# Side-chain swaps in a nanobody against a Chloroflexota ferredoxin domain

The surface this nanobody covered was a short, mostly hydrophobic helix and the loops beside it, near the C-terminus of a 4Fe-4S ferredoxin-type domain-containing protein from Chloroflexota. The structures and binding outcomes below all came from computation, and none was measured.

Target: MPDHPTPIKIPQVDEERCQVCRKCVARKVCRVKAIVAIDPGEPPFVDASLCYGCLVCVPACPYEAIVV

Starting nanobody: QVQLQESGGGLVQAGGSLRLSCAASGSISNIYAEGWYRQAPGKEREFVAGIFVDVLTDYADSVKGRFTISRDNAKNTVYLQMNSLKPEDTAVYYCAVSTRLGYYNDRRNDDYYNYWGQGTQVTVSS

The predicted pose of the binder on its target:
């Protein structure tokens, strides 16, 4: 059977867990600024064109809202 | 494939200070967490302090304000500065690391850490 290439793991924001923190720790730790907040009061999203899959943001969120 | 060597333990009087070091060697490219645990005689091993993703720190309530964890990236060494030591701090201190990605609530779970040092004794006399 053909193997699929292993994808780069791109995290996603779980909007049910996200508390829309004023000072989001996950965004602060992202060195490429791939976790984007456009509108105040809405959860951020991960820009897959910027994210290279280092996953350092995953343990950073105290609400575990950055999921793989 | 990760080896950890603790140093800096010893005997100190209450109110004194010690600095523990943990040097990492081997296959260290994917370390996501570094931490310190301690175990006193007759007690379970407990979380003391950790550094997560190079920037986040966490401390057990019993040591917060007295202990400081830090890292020297050039030496691949983690330090635990222990000030205002109390007899209750007497324990074997273990360095631990995780090469596995974890979530926030994994940070204090000792099953999350997959490499452990041999331990160094800290004894605080009254």
């Amino acid at each position: 059977m053909p193997d699929h290439p292993t994808p780069i793991k791109i995290p996603q924001v779980d909007e049910e867990r996200c508390q829309v923190c004023r000072k989001c720790v996950a965004r602060k730790v992202c060195r490429v600024k791939a976790i984007v907040a456009i509108d105040p009061g809405e959860p951020p999203f991960v820009d897959a064109s910027l994210c290279y899959g280092c996953l350092v943001c995953v343990p950073a969120c105290p609400y575990e809202a950055i999921v793989v | 494939q990760v080896q950890l060597q603790e140093s800096g333990g010893g005997l100190v009087q209450a109110g004194g200070s010690l600095r523990l070091s943990c040097a990492a060697s081997g296959s260290i490219s994917n370390i996501y967490a570094e931490g310190w645990y301690r175990q006193a005689p007759g007690k379970e091993r407990e979380f003391v302090a950790g550094i997560f993703v190079d920037v986040l720190t966490d401390y057990a309530d019993s040591v917060k304000g007295r202990f400081t964890i830090s890292r020297d990236n050039a030496k691949n060494t983690v330090y635990l500065q222990m000030n205002s030591l109390k007899p209750e701090d007497t324990a074997v201190y273990y360095c631990a690391v995780s090469t596995r990605l974890g979530y926030y609530n994994d940070r204090r779970n000792d099953d999350y850490y997959n490499y452990w040092g041999q331990g160094t004794q800290v004894t605080v006399s009254s």

Numbering runs sequentially along each chain, without an antibody scheme. Every swap was in the nanobody, and each variant was compared with the template, meaning the best design up to that point.

## F52Y, V53M and V55M

Of these CDR2 residues, Val53 rested on target Val56 and Pro59, while Phe52 and Val55 had no lasting contact. Predicted binding was greatly reduced. No reliable pose emerged, and the cost could not be divided among the swaps.

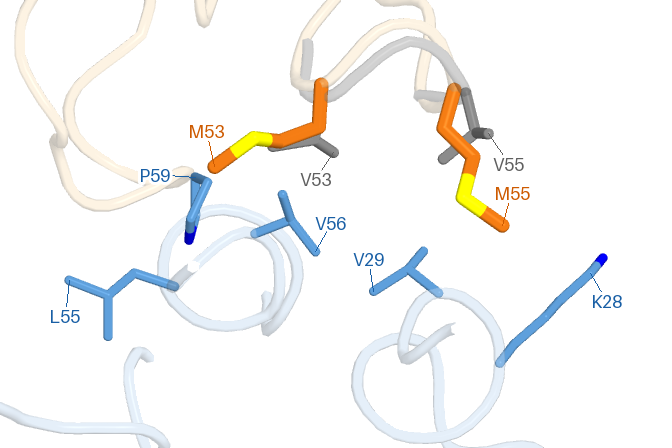
V53M and V55M laid onto the template's pose near target Val29, Val56 and Pro59, with old side chains gray, new ones orange and target residues blue. These views use one predicted model apiece and draw its polar contacts as dashes; the discussion ignores those that don't recur across predictions.

## V55F, L101V and N105M

Val55 had no stable partner. In CDR3, Leu101 lay against target Leu55 and Val58, and Asn105 touched and hydrogen-bonded to target Glu64. The variant came out far behind in the prediction, without a dependable pose. Methionine lacks asparagine's polar amide, which may have contributed.

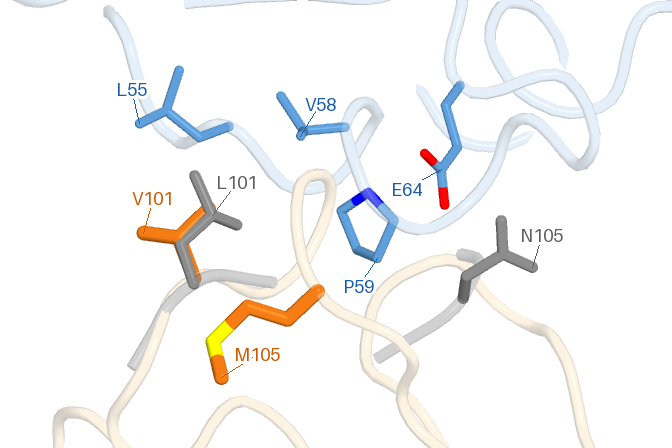
L101V and N105M laid onto the template's pose beside target Leu55, Val58 and Glu64.

## D54N, G102Y and R107D

Asp54 in CDR2 made no regular contact. In CDR3, Gly102 grazed target Val58 and Pro59, and Arg107 grazed the same proline. These swaps were predicted to weaken binding sharply, leaving the pose uncertain. Charge and bulk both changed, but the sparse original contacts did not explain the loss.

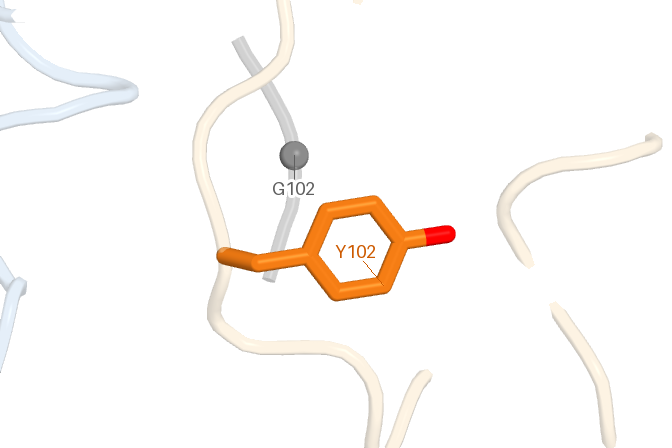
G102Y laid onto the template's pose, with no target residue close enough to draw.

## Y104I

The CDR3 ring of Tyr104 sat on target Cys61 and Pro62. With isoleucine there, predicted binding was much reduced and no convincing pose remained. Aromatic rings stack well on proline, and a shorter, branched side chain probably could not cover the same surface.

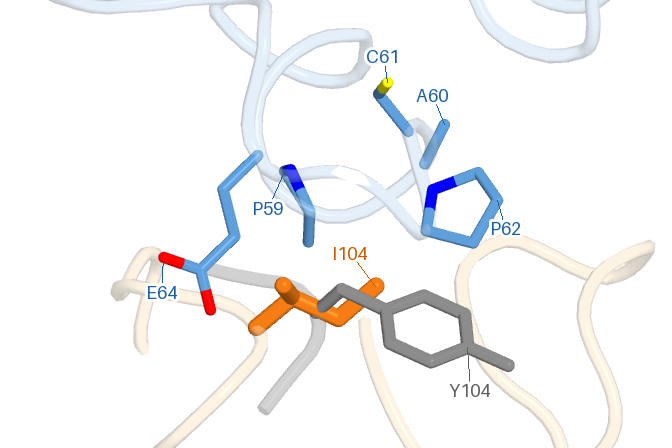
Y104I beside target Cys61, Pro62 and Glu64.

## V53M

This variant changed only Val53, the residue on target Val56 and Pro59. It came out behind in the prediction and could not be placed reliably. Methionine is also hydrophobic, so its extra length may have been awkward in this template.

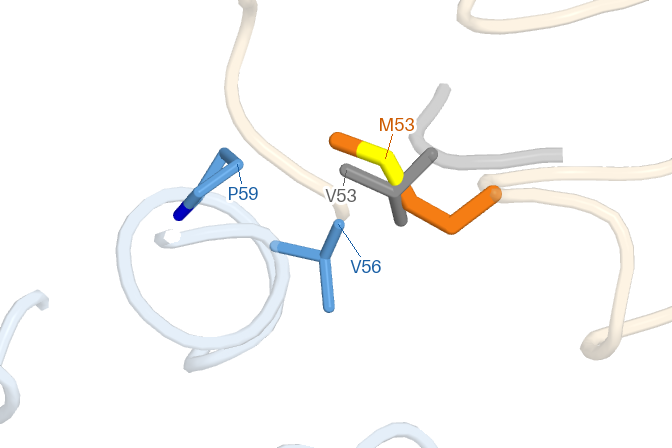
V53M beside target Val56 and Pro59.

## L56F, G102M and N105S

Leu56 in CDR2 touched target Ala60, Gly102 brushed target Val58 and Pro59, and Asn105 bonded to target Glu64. Predicted binding improved, and this became the template.

Phe56 covered target Pro59 as well as Ala60, while Met102 still made only glancing contact. Ser105 kept the backbone and side-chain hydrogen bonding to target Glu64 without lying against it. Tyr32 in CDR1 also gained a hydrogen bond to the backbone of target Cys54. Broader packing or the smaller polar residue could have helped, but this variant did not separate them.

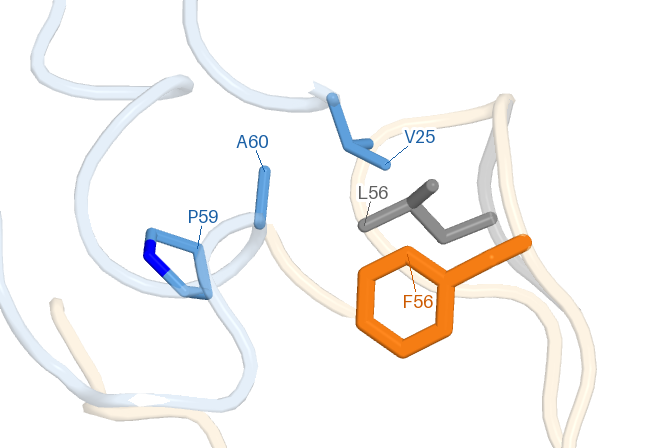
L56F beside target Val25, Pro59 and Ala60.

## M102G

Met102, which only skimmed target Val58 and Pro59, was returned to glycine. The swap was predicted to weaken binding. Glycine skimmed the same residues, but Tyr32 lost its bond to target Cys54. Methionine may have helped indirectly, by steadying this particular arrangement of the loops.

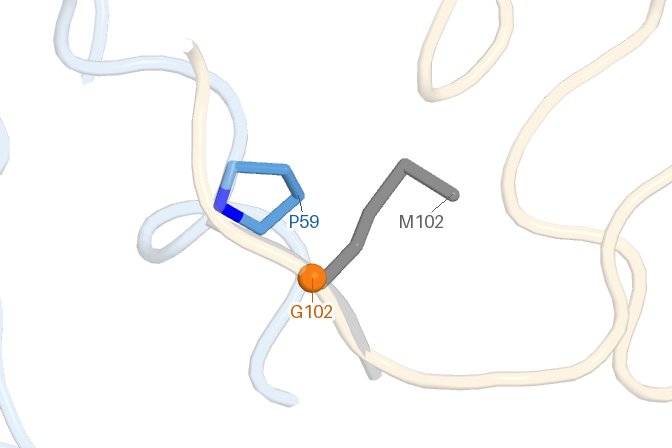
M102G near target Pro59.

## S105N

Ser105, hydrogen-bonded to target Glu64, went back to asparagine. Predicted binding was heavily reduced, and no trustworthy pose was found. This single swap showed that serine mattered to the template. Asparagine had bonded to the glutamate in the starting design, so the compact hydroxyl probably just fitted better.

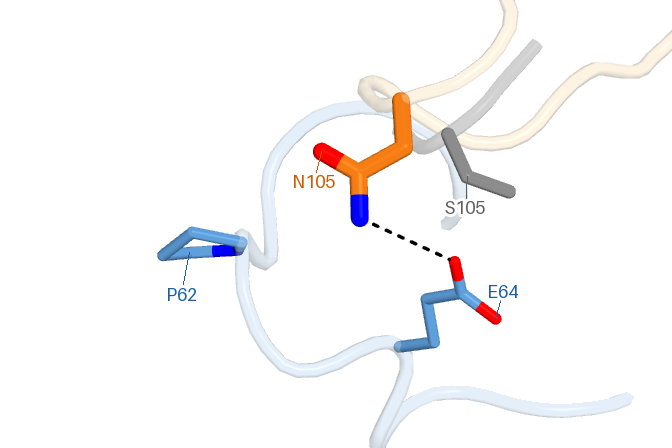
S105N beside target Pro62 and Glu64.

## F52Y, M102G and S105N

Phe52 had no consistent contact, Met102 brushed target Val58 and Pro59, and Ser105 held target Glu64. The combination finished far behind in the prediction, with its pose unresolved. Both CDR3 reversions had been costly alone, so little could be learned about Tyr52.

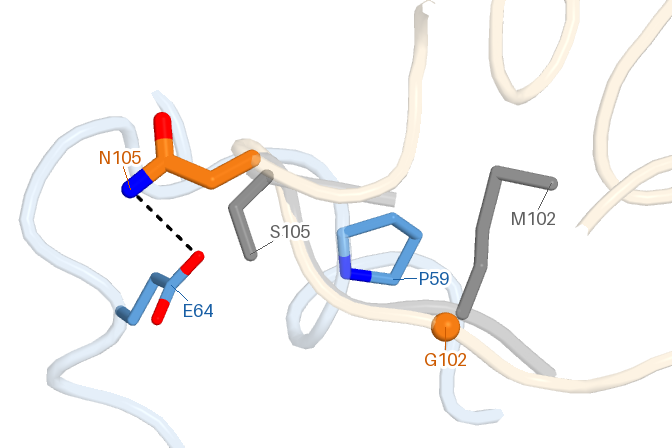
S105N and M102G near target Pro59 and Glu64.

## V55M, L101V and M102G

In this template Val55 touched target Val29, Leu101 lay on target Leu55 and Val58, and Met102 grazed target Val58 and Pro59. Predicted binding was reduced. Each new residue kept the old partners, but the nanobody's Val53 came off target Pro59. M102G alone had already lost ground and might have accounted for this result.

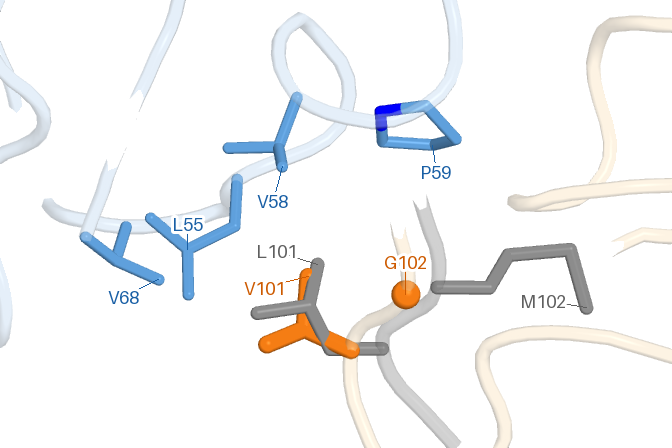
L101V and M102G near target Leu55, Val58 and Pro59.

## V53M with Phe56, Met102 and Ser105

Val53 still rested on target Val56 and Pro59 when methionine was tried again. The swap was predicted to weaken binding severely and gave no credible pose. The longer chain may have had little room while the rest of the interface stayed as it was.

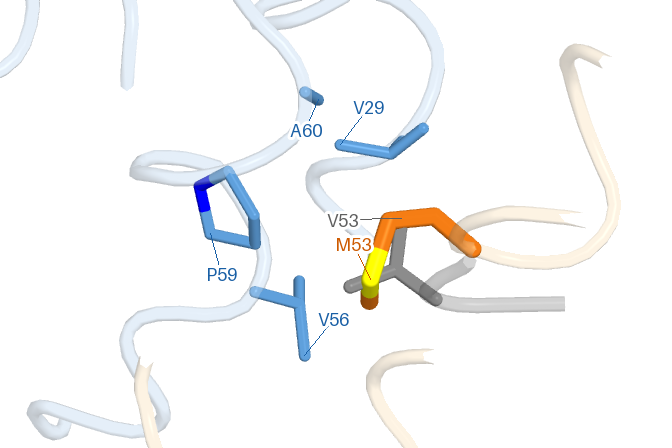
V53M among target Val29, Val56, Pro59 and Ala60.

## V53M, V55M and F56L

Val53 contacted target Val56 and Pro59, Val55 contacted target Val29, and Phe56 covered target Pro59 and Ala60. This variant came out behind in the prediction.

The nanobody shifted, putting Met53 on target Val25, Val29 and Ala60, Met55 on target Lys23, Val25 and Lys28, and Leu56 on target Val25 and Pro62. Phe52 reached target Ala60. Leu101 traded target Leu55 and Val58 for Val56 and Pro59, and Tyr32 lost its bond to target Cys54. The new contacts apparently did not repay those given up.

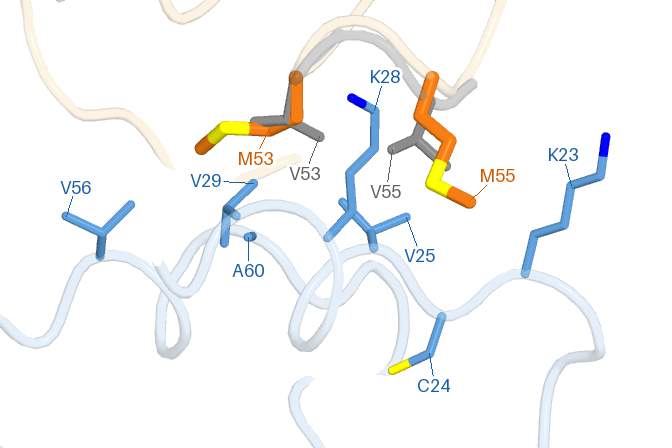
V53M and V55M, with the old binder laid onto the new pose, near target Lys23, Val25, Lys28, Val29 and Ala60.

## L101V

Leu101, lying against target Leu55 and Val58, was shortened to valine on its own. This was predicted to strengthen binding, and Val101 was carried forward. Its partners stayed the same, so the contacts did not explain the gain. A compact side chain with fewer conformations may have settled more easily on these hydrophobic residues.

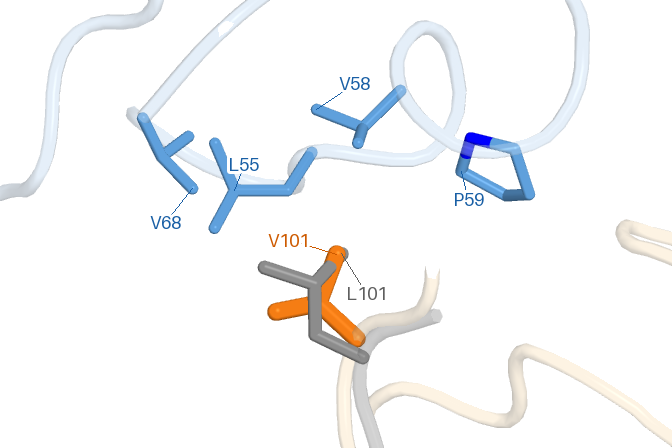
L101V beside target Leu55 and Val58.

## M102G with Val101

Met102 remained at the fringe of target Val58 and Pro59 when glycine was retested. Predicted binding was again reduced. The contacts were unchanged and offered no explanation, though glycine may have left CDR3 too flexible for this pose.

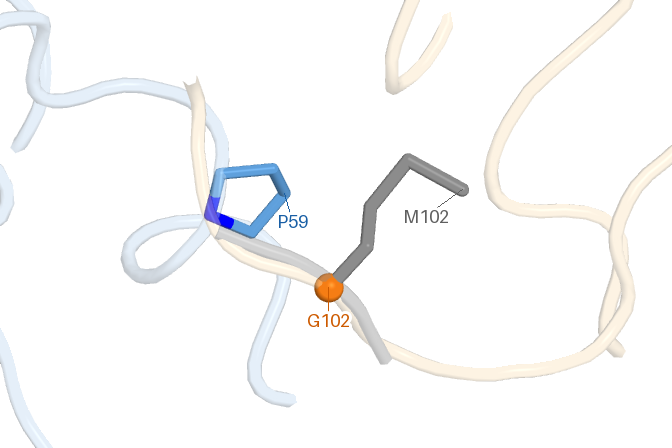
M102G near target Pro59.

## Y103G

Tyr103 in CDR3 spanned target Val58, Glu64 and Val67 and hydrogen-bonded to the backbone of target Val68. Glycine fell far behind in the prediction, with no well-defined pose. Removing the whole side chain probably cost both a broad packing surface and a polar anchor at the target's C-terminus.

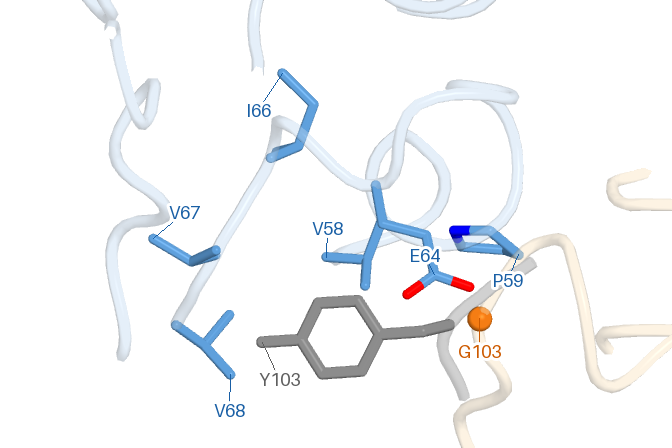
Y103G beside target Val58, Glu64, Val67 and Val68.

## V55M, M102G and S105N

Val55 touched target Val29, Met102 skimmed target Val58 and Pro59, and Ser105 bonded to target Glu64. Predicted binding was greatly reduced, and the nanobody could not be positioned with confidence. Losing serine was a likely contributor, given the earlier result for S105N alone.

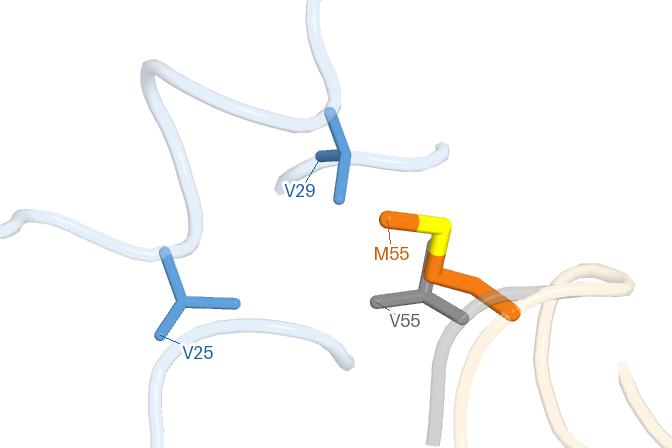
V55M near target Val25 and Val29.

## F56Y, V101R and S105Y

Phe56 now rested only on target Pro59, with Val101 on target Leu55 and Val58 and Ser105 bonded to target Glu64. The swaps were predicted to weaken binding drastically, and no reliable pose was left. Arginine put charge on a hydrophobic patch and Tyr105 put bulk at a compact polar site. Either could have hurt, as could the new hydroxyl at 56.

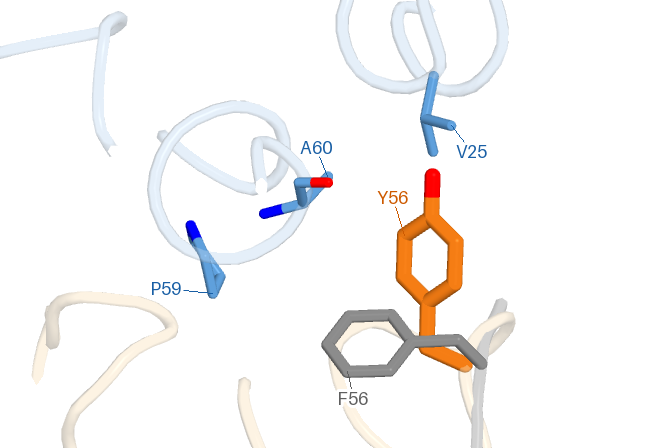
F56Y laid onto the template's pose near target Val25, Pro59 and Ala60.

## F52Y, V53M, F56L and M102G

Phe52 lacked a stable contact, Val53 lay on target Val56 and Pro59, Phe56 touched target Pro59, and Met102 grazed target Val58 and Pro59. The variant came out ahead in the prediction and became the template.

The pose shifted. Tyr52 reached target Pro59, Met53 spread across target Leu55, Val56 and Pro59, and Leu56 covered target Pro59 and Ala60. Gly102 stayed peripheral. The nanobody's Val55 gained target Val56, while Arg107 leaned on target Pro59 and hydrogen-bonded to its backbone. Tyr32 lost its contacts with target Cys54, Leu55 and Val56.

V53M and M102G had each lost ground alone, so the benefit probably came from the loops repacking together around the proline. No single swap could take the credit.

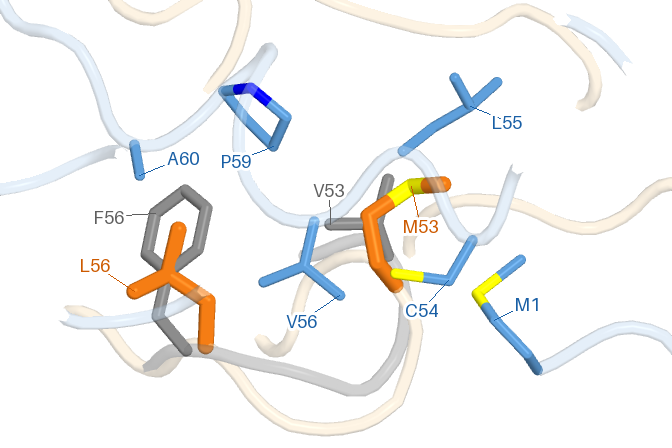
V53M and F56L, with the old binder laid onto the new pose, near target Leu55, Val56, Pro59 and Ala60.

## S29G, L56Y, V101N and Y104F

Ser29 in CDR1 had no persistent contact. Leu56 covered target Pro59 and Ala60, Val101 lay on target Leu55 and Val58, and Tyr104 sat on target Cys61 and Pro62. Predicted binding was sharply reduced, without a dependable pose. Polar asparagine on a hydrophobic patch was one plausible cause, but the effects of the other swaps were not separated from it.

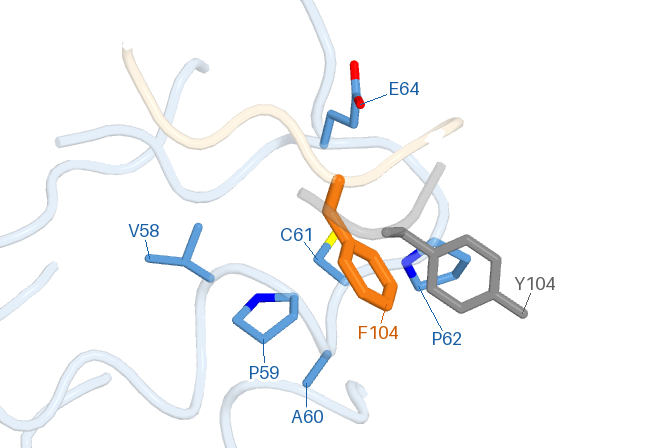
Y104F beside target Cys61, Pro62 and Glu64.

## What this target wants from a binder

The best design carried F52Y, V53M, L101V and N105S, with positions 56 and 102 back at their starting residues. It came out far ahead of the start in the prediction, although its modelled interface was only moderately confident.

Final nanobody: QVQLQESGGGLVQAGGSLRLSCAASGSISNIYAEGWYRQAPGKEREFVAGIYMDVLTDYADSVKGRFTISRDNAKNTVYLQMNSLKPEDTAVYYCAVSTRVGYYSDRRNDDYYNYWGQGTQVTVSS

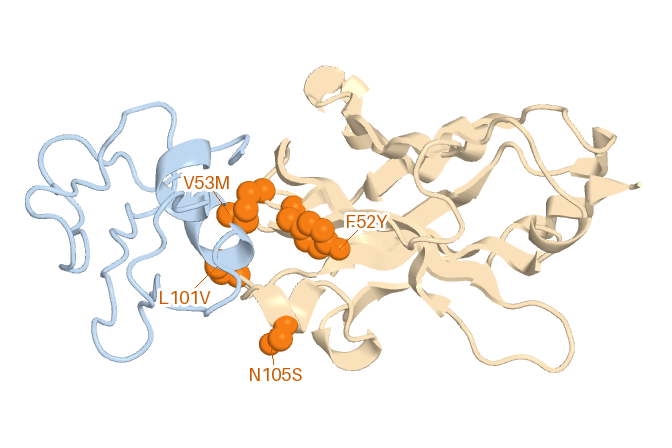
The whole final complex, with the target pale blue, the nanobody pale orange and side chains that differ from the start as orange spheres.

In CDR3, the predictions favored a compact hydrophobic Val101 on target Leu55 and Val58, and a small polar Ser105 at target Glu64. They also favored keeping two aromatic residues: Tyr103 between target Val58 and the C-terminus, and Tyr104 on target Cys61 and Pro62. Arg107 added a hydrogen bond to the backbone of target Pro59.

In CDR2, they favored Tyr52, Met53, Val55 and Leu56 as a largely hydrophobic cover over target Leu55, Val56, Pro59 and Ala60. Met53 and Gly102 came out ahead only in combination, so they should not be assumed to transfer singly.

The clearest things to avoid, by the predictions, were stripping the ring from 103 or 104 and returning 105 to asparagine. Polar or charged residues at 101, bulky ones at 105, tyrosine at 56 and larger residues at 55 appeared only in variants that lost ground, but always alongside other swaps, so the case against them was weaker.